Designing a nanobody against a DJ-1/PfpI family protein

The target, a DJ-1/PfpI family protein from Legionella pneumophila: MPTSKKILMIVGDFNEDLEVYFPYQAMLMNNYLIDTVSPGKNKGDFIQTAVHDLDKPHLQSYTEKLGHLFPITADFSKITLKDYDALIIPGGRAAEYQRLNKDILAITRHFHETNKPIACICHGIQILAEALRNPVI

The starting nanobody, numbered sequentially rather than by an antibody scheme: QVQLQESGGGLVQAGGSLRLSCAASGNISSINNWGWYRQAPGKEREFVAGIFLGYPYYADSVKGRFTISRDNAKNTVYLQMNSLKPEDTAVYYCAAVTYSSSGPYWGQGTQVTVSS

This is the structural model for those sequences.
Amino acid sequence: MPTSKKILMIVGDFNEDLEVYFPYQAMLMNNYLIDTVSPGKNKGDFIQTAVHDLDKPHLQSYTEKLGHLFPITADFSKITLKDYDALIIPGGRAAEYQRLNKDILAITRHFHETNKPIACICHGIQILAEALRNPVI
Amino acid sequence: QVQLQESGGGLVQAGGSLRLSCAASGNISSINNWGWYRQAPGKEREFVAGIFLGYPYYADSVKGRFTISRDNAKNTVYLQMNSLKPEDTAVYYCAAVTYSSSGPYWGQGTQVTVSS
């Protein structure tokens, strides 16, 4: 029997809460396998999610409230990229530091260069933009 | 507040089996993640198995030998441990995470000792 599609989701502290929970559950509902990973974290660790604080609409940017703990289900240091069929990059405050992480950028480039789907949500697009950055342009 | 009570630990010979239980009480309706962790003397606590939104995941060292399962009617999670090895000797801790909590709730632990 052929193996199910396997999805890699890169998560981090202060990802937007819905942007990790919804894609995770959506992949499971479609009978995909999905692993959550974050640099420096192993199975049994967690990220701390965040939620936009919408109570101050007069400000030019937002702050956030704490969301939930969201589990890491695979070891970042032990993933084998060829085993994954697609990449999901949730957004939120996490993108601010994730876009500077060389390992995250290298992973993102792998999926692009191998023509595998990449789904970015909200600020998660910043990781894709940085990974595909043309240094001349 | 969530309270967790582990049970089912004990002494067993290598190759044997044990079933651990973790019963939850208190404000349990929002638990979305359960975990089993273990700590051997002189070592850091390590992850064993978890179940998140009904889907299990395992440490590499126990995959294929241990099974995590949940009984919604009893608000209890189980760890079925088969083919036990002496290196499985540890205190086993149950952990639970709720949608509203800022950190895991922990049980007091149950000793598992596997003799050769």

Every structure and outcome here is a computed prediction, and no binding has been measured.

The first mutant, A59P, ranks lower than the starting design, which remains the incumbent, or best design so far. Position 59 lies in CDR2, where alanine and proline both only graze target Lys43. Nearby, binder Asp60 loses its salt bridge to that lysine, although a like-charge approach between binder Lys63 and Lys43 also disappears. Proline restricts the backbone and may disturb this stretch of the binder.

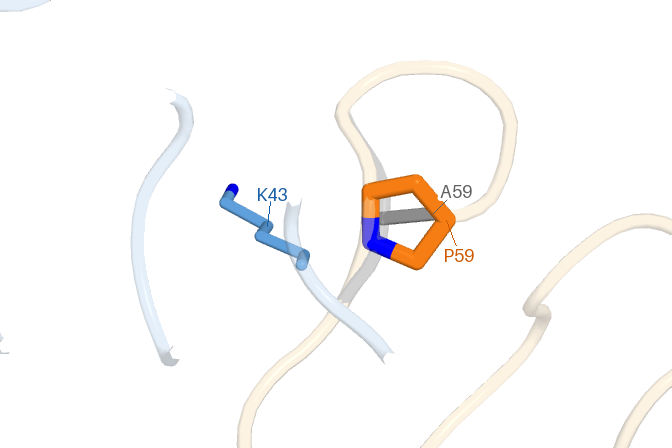
A59P beside target Lys43, with the old side chain in gray, the new one in orange and the target in blue. In every panel, a dashed line is a polar contact in that particular model; some don't hold up in repeat predictions, and the text doesn't count them.

Y55S leaves the ranking about the same, and the incumbent stays. Binder Tyr55, in CDR2, rests against Leu28 on a target helix, which the small serine hardly reaches. The Asp60 salt bridge is lost again, so its loss alone probably does not explain the result with A59P.

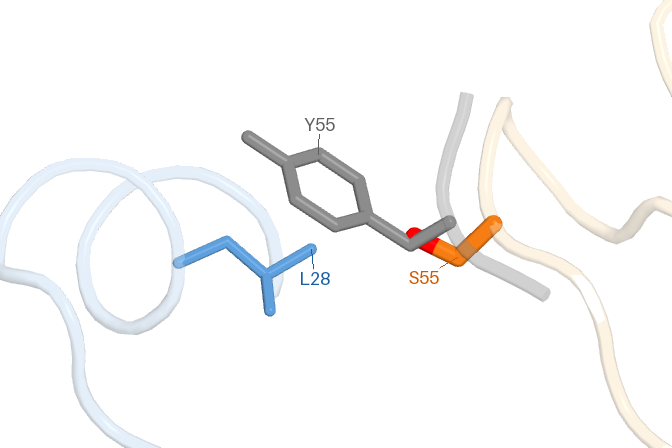
Y55S shown with target Leu28.

With F52L the modelled interface deteriorates, and the swap is dropped. Phe52 of CDR2 lies against four target residues: helical Tyr21 and Tyr24, and Phe70 and Pro71 on a strand. Leucine keeps three but loses Tyr21. Binder Asn32 and Asn33 gain contacts with target Tyr21 and Pro71 respectively, without making up the difference. A flat ring probably fits this aromatic patch better than a smaller, branched side chain.

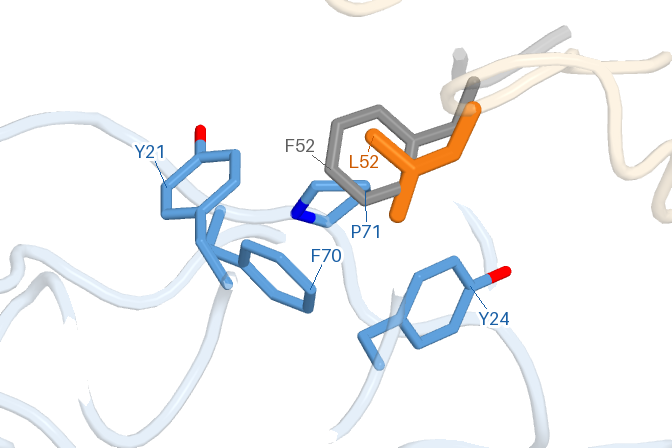
F52L among target Tyr21, Tyr24, Phe70 and Pro71.

The double mutant N32S/F52P ranks far lower and is discarded. It yields no reliable pose, so its contacts cannot be read. Asn32 in CDR1 only brushes target Tyr21, whereas proline at 52 removes a well-packed ring and constrains CDR2. That makes F52P the likelier cause, though the two swaps are not separated.

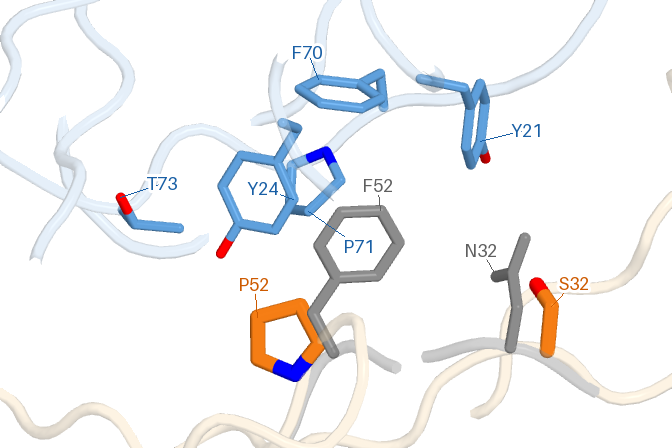
N32S/F52P laid onto the earlier design's pose, with target Tyr21, Tyr24, Phe70, Pro71 and Thr73.

N33D makes no real difference to the ranking and is not kept. Asn33 of CDR1 sits just within reach of target Phe46 and Pro71, and aspartate settles against Phe46. The two side chains are similar in size, and neither offers much nonpolar surface to these hydrophobic neighbors.

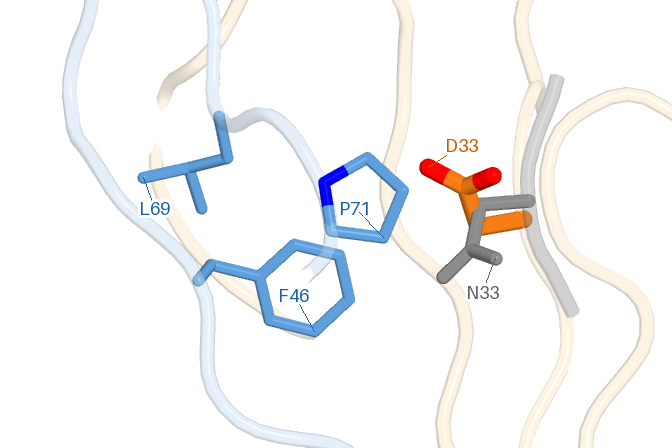
N33D near target Phe46, Leu69 and Pro71.

Y99M ranks higher and becomes the incumbent. In CDR3, both tyrosine and methionine lie against target His68 and hydrogen-bond to it through their own backbone, a bond that needs no particular side chain. The flexible methionine may fit more easily, but the contacts do not explain the gain.

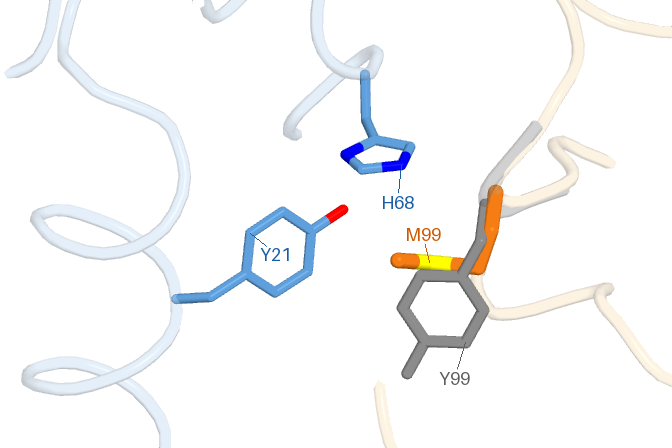
Y99M with target Tyr21 and His68.

Y55L/M99Y comes out about level with the new incumbent, so Met99 stays. Leucine at 55 covers target Leu28 as tyrosine does, and the restored Tyr99 keeps both interactions with target His68. Undoing the previous swap might be expected to cost something. Leu55 may compensate, but this pair cannot establish that.

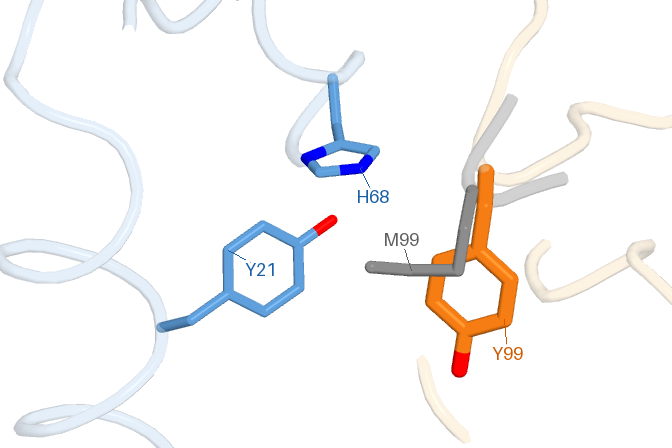
The M99Y swap of Y55L/M99Y, with target Tyr21 and His68.

The modelled interface deteriorates sharply with Y55F/V97G, which is set aside. No dependable pose emerges. In the incumbent, Val97 of CDR3 sits against target Phe46 and Leu69, and glycine would remove that hydrophobic packing while loosening the loop. Phenylalanine at 55 removes only a hydroxyl from the ring beside target Leu28. Since position 55 has already tolerated serine, suspicion falls on V97G, though it is not tested alone.

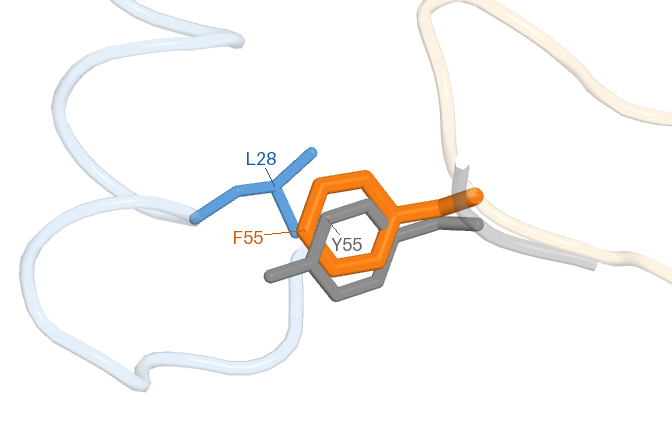
The Y55F swap of Y55F/V97G, beside target Leu28.

Y57D ranks far lower, leaving the incumbent in place. Tyr57 of CDR2 leans on Thr73 in a target loop. Aspartate gives up that contact and instead meets target Lys43, forming a salt bridge. The new charge pair looks attractive, but an exposed salt bridge competes with water and apparently cannot replace what the tyrosine provides.

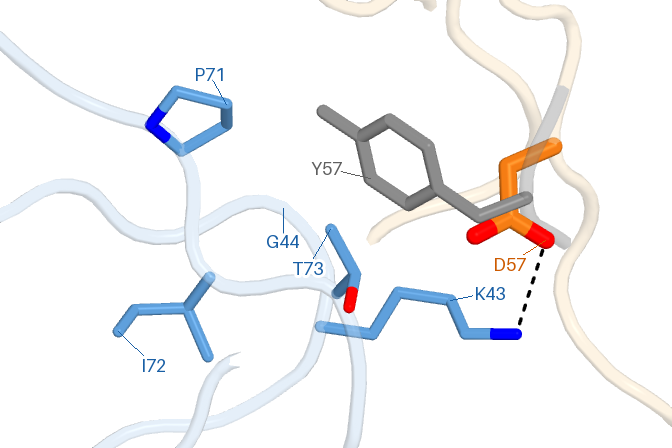
Y57D with target Lys43, Gly44, Pro71, Ile72 and Thr73.

N32Y/Y57S also ranks far lower and is not carried forward. The nanobody adopts a different pose. Binder Asn32, which in this incumbent hydrogen-bonds to target Tyr21, becomes a tyrosine lying against target Phe76, Ser77 and Asp103, with a hydrogen bond to the last. Ser57 holds no lasting contact where Tyr57 met Thr73. Either swap could be responsible, and contacts made in another pose say little about the original site.

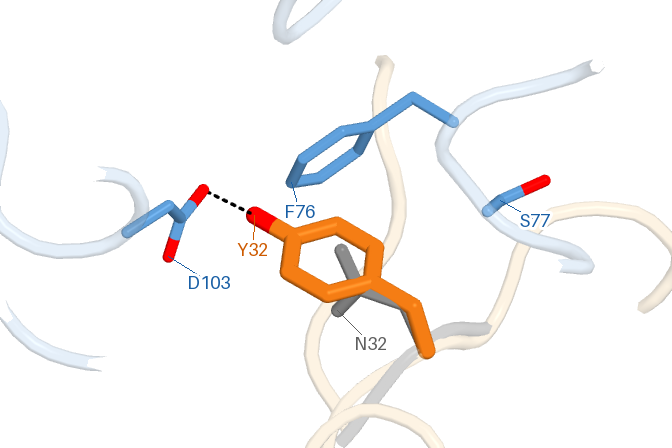
The N32Y swap of N32Y/Y57S, with the old binder laid onto the new pose, near target Phe76, Ser77 and Asp103.

For Y58D/S102R the ranking is essentially unchanged, and the incumbent is retained. Position 58 in CDR2 bonds to target Lys43 through its backbone, which aspartate does as well as tyrosine. In CDR3, Ser102 skims target Leu69, while arginine reaches target Leu66. Binder Phe52 gains a contact with target Phe46, but Met99 loses its hydrogen bond to His68 and Pro104 leaves Leu69. These gains and losses may roughly cancel.

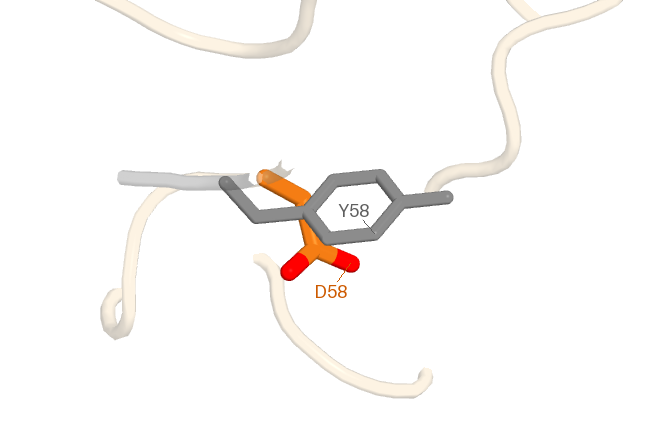
The Y58D swap of Y58D/S102R, with no target residue close enough to be drawn.

With N33W/L53F the modelled interface improves, and both swaps join Met99 in a new incumbent. Asn33 touches only target Pro71 in the previous incumbent, whereas tryptophan spreads across Gly44, Phe46 and Pro71. In CDR2, Leu53 meets target Tyr24 and Gln25, and phenylalanine keeps both while adding Tyr21. Each swap lays a larger ring on a largely nonpolar surface, which plausibly shields more of it from water. Their separate contributions are unknown.

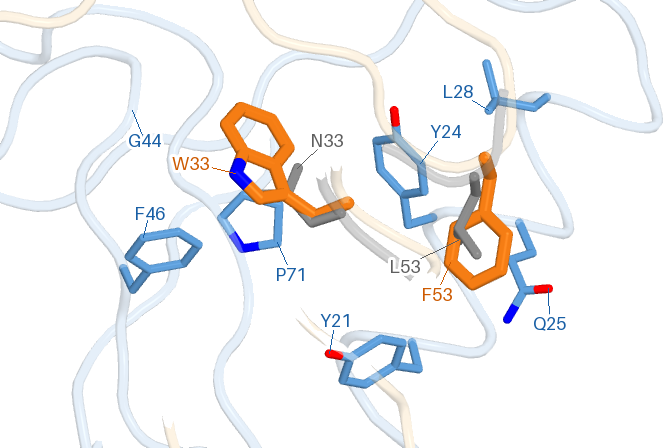
N33W/L53F with target Tyr21, Tyr24, Gln25, Leu28, Gly44, Phe46 and Pro71.

F52I/Y57R ranks lower than this incumbent and is dropped. Isoleucine at 52 keeps target Tyr24 and Pro71 but loses Tyr21 and Phe70, although binder Phe53 picks up Phe70. Tyr57 now has a hydrogen bond to target Tyr24, which arginine trades for a bond to the backbone of target Ile34 and a salt bridge with Asp35, while still touching Thr73. Binder Trp33 also leaves target Gly44, and Tyr55 leaves target Leu33. The new polar contacts do not appear to repay these losses, but neither swap can be blamed alone.

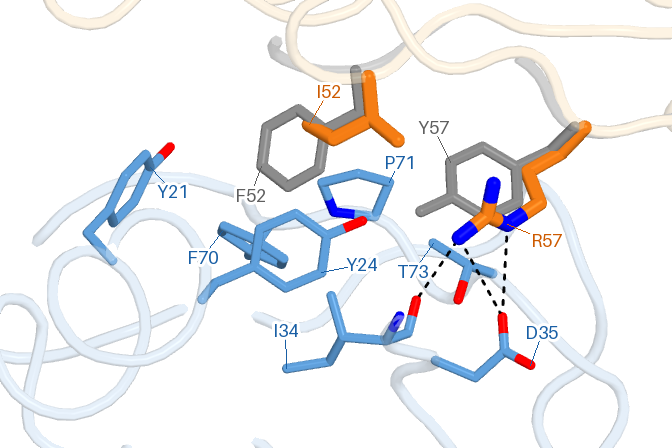
F52I/Y57R with target Tyr21, Tyr24, Ile34, Asp35, Phe70, Pro71 and Thr73.

S102N neither raises nor lowers the ranking appreciably, so serine stays. Ser102 is only marginally in touch with target Leu69, and asparagine finds no consistent partner. This part of CDR3 seems to lie at the edge of the interface, where exchanging one small polar residue for another matters little.

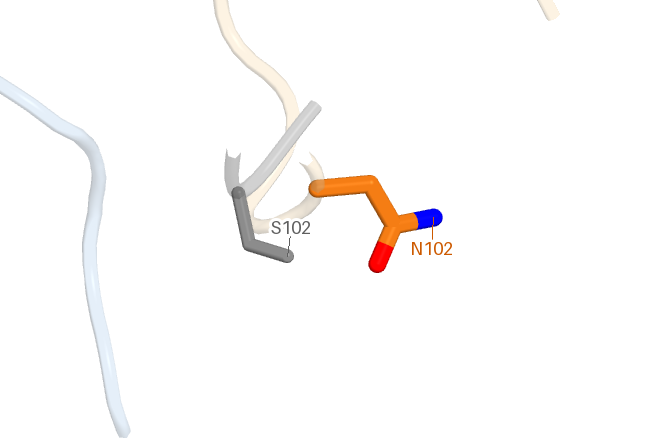
S102N, with no target residue close enough to be drawn.

F52Y/Y55P ranks about the same as the incumbent and does not replace it. Tyrosine at 52 keeps target Tyr24, Phe70 and Pro71 but loses Tyr21. Proline at 55 barely reaches target Leu28 and Leu33, both of which Tyr55 covers. Elsewhere, binder Trp33 leaves target Gly44, Phe53 leaves Tyr24, and Tyr57 loses its hydrogen bond to Tyr24 while gaining contact with Lys43. The contacts do not explain why these losses cost so little.

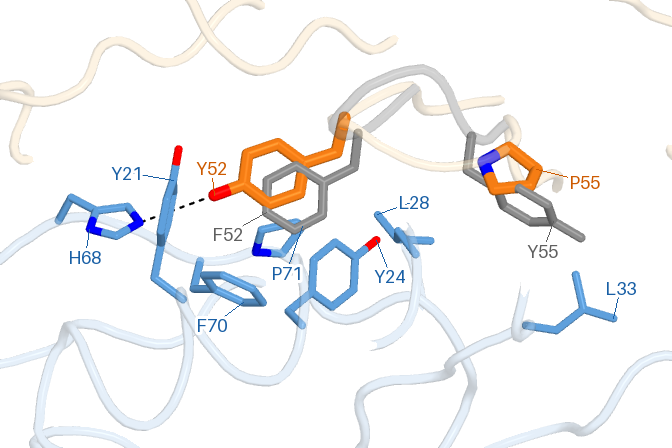
F52Y/Y55P with target Tyr21, Tyr24, Leu28, Leu33, His68, Phe70 and Pro71.

The modelled interface deteriorates with Y57W, and tyrosine is kept. Tryptophan touches target Lys43, Pro71 and Thr73 and hydrogen-bonds to the backbone of Ile72, but lacks the bond to Tyr24. Binder Trp33 and Tyr55 again lose target Gly44 and Leu33 respectively. The bulkier ring may displace its neighbors, so that reaching more of the target does not give a better overall fit.

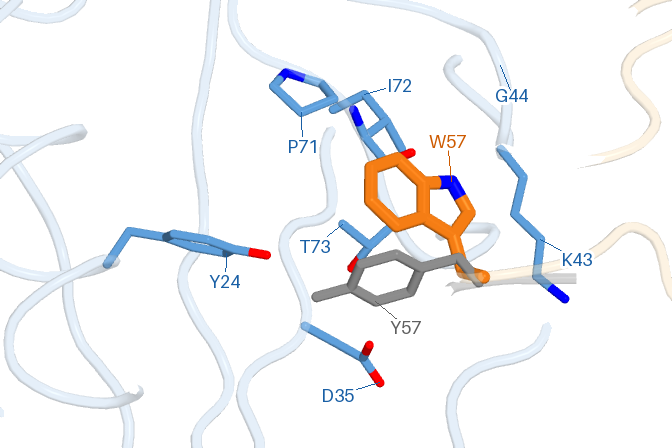
Y57W with target Tyr24, Asp35, Lys43, Gly44, Pro71, Ile72 and Thr73.

V97Y ranks higher and takes over as the incumbent. Valine at this CDR3 position touches target Phe46 and Leu69. Tyrosine gives up Phe46, lies against His68 and Leu69, and hydrogen-bonds to the Leu69 backbone. Combining ring packing with a bond to the target's strand probably accounts for the gain. It comes even though binder Trp33 loses target Gly44 and Tyr57 exchanges its Tyr24 hydrogen bond for contact with Lys43.

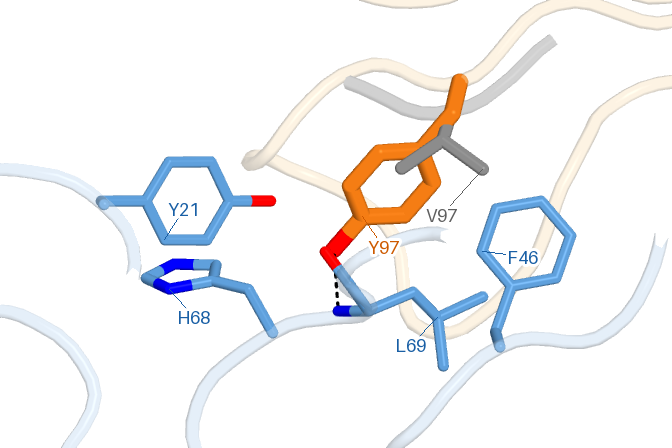
V97Y with target Tyr21, Phe46, His68 and Leu69.

F52Y, now on its own, ranks far lower, and Phe52 stays. As before, tyrosine keeps target Tyr24, Phe70 and Pro71 and loses Tyr21. Binder Phe53 also leaves target Tyr24, Tyr57 leaves Lys43, and Pro104 leaves Phe46. The added hydroxyl may be hard to accommodate in this setting. The same swap was tolerated alongside Pro55 and Val97, however, so its cost seems to depend on the surrounding binder residues.

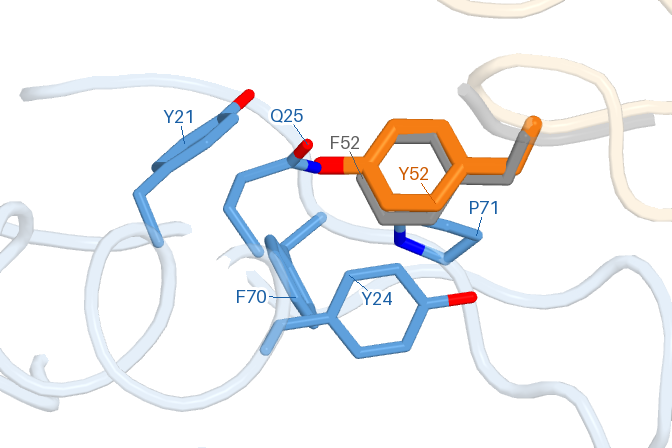
F52Y with target Tyr21, Tyr24, Gln25, Phe70 and Pro71.

The best design overall is N33W/L53F/V97Y/Y99M, which ranks far higher than the start and has a confidently predicted interface.

Its sequence: QVQLQESGGGLVQAGGSLRLSCAASGNISSINWWGWYRQAPGKEREFVAGIFFGYPYYADSVKGRFTISRDNAKNTVYLQMNSLKPEDTAVYYCAAYTMSSSGPYWGQGTQVTVSS

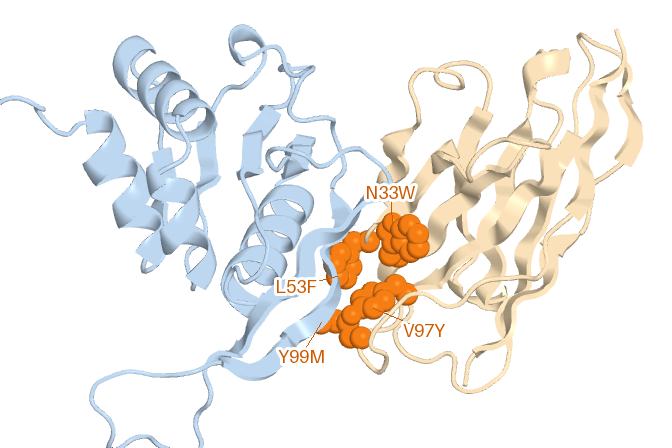
The final complex, with the target in pale blue, the binder in pale orange and the side chains that differ from the start as orange spheres.

The predictions favor a binder that covers this target's aromatic and nonpolar surface with well-fitted rings. Phenylalanine is the preferred residue at binder position 52, where it bridges target Tyr21, Tyr24, Phe70 and Pro71. Beside it, Phe53 covers Tyr21, Tyr24 and Gln25, and Trp33 covers Phe46 and Pro71, with the evidence supporting these two as a pair. Along target His68 and Leu69, the predictions favor tyrosine at 97 for packing and hydrogen bonding, and methionine at 99, which also reaches Tyr21. Binder Pro104 adds contacts with Phe46 and Leu69.

Near target Lys43 and Thr73, tyrosine is the best residue tried at binder position 57. Framework Tyr37, Phe47 and Asp60, with the backbone of Tyr58, engage the region around target Lys43 and Gly44, though these three framework residues are never varied. Binder positions 55 and 102 appear tolerant, as does 58 on the evidence of one double mutant.

The predictions argue against replacing Phe52, against aspartate or tryptophan at 57, and against proline at 59. Glycine at 97 is suspect, although seen only in combination. New salt bridges do not rescue the mutants that give up Tyr57, so the modelled interface is best served by keeping its existing rings and extending the packing around them.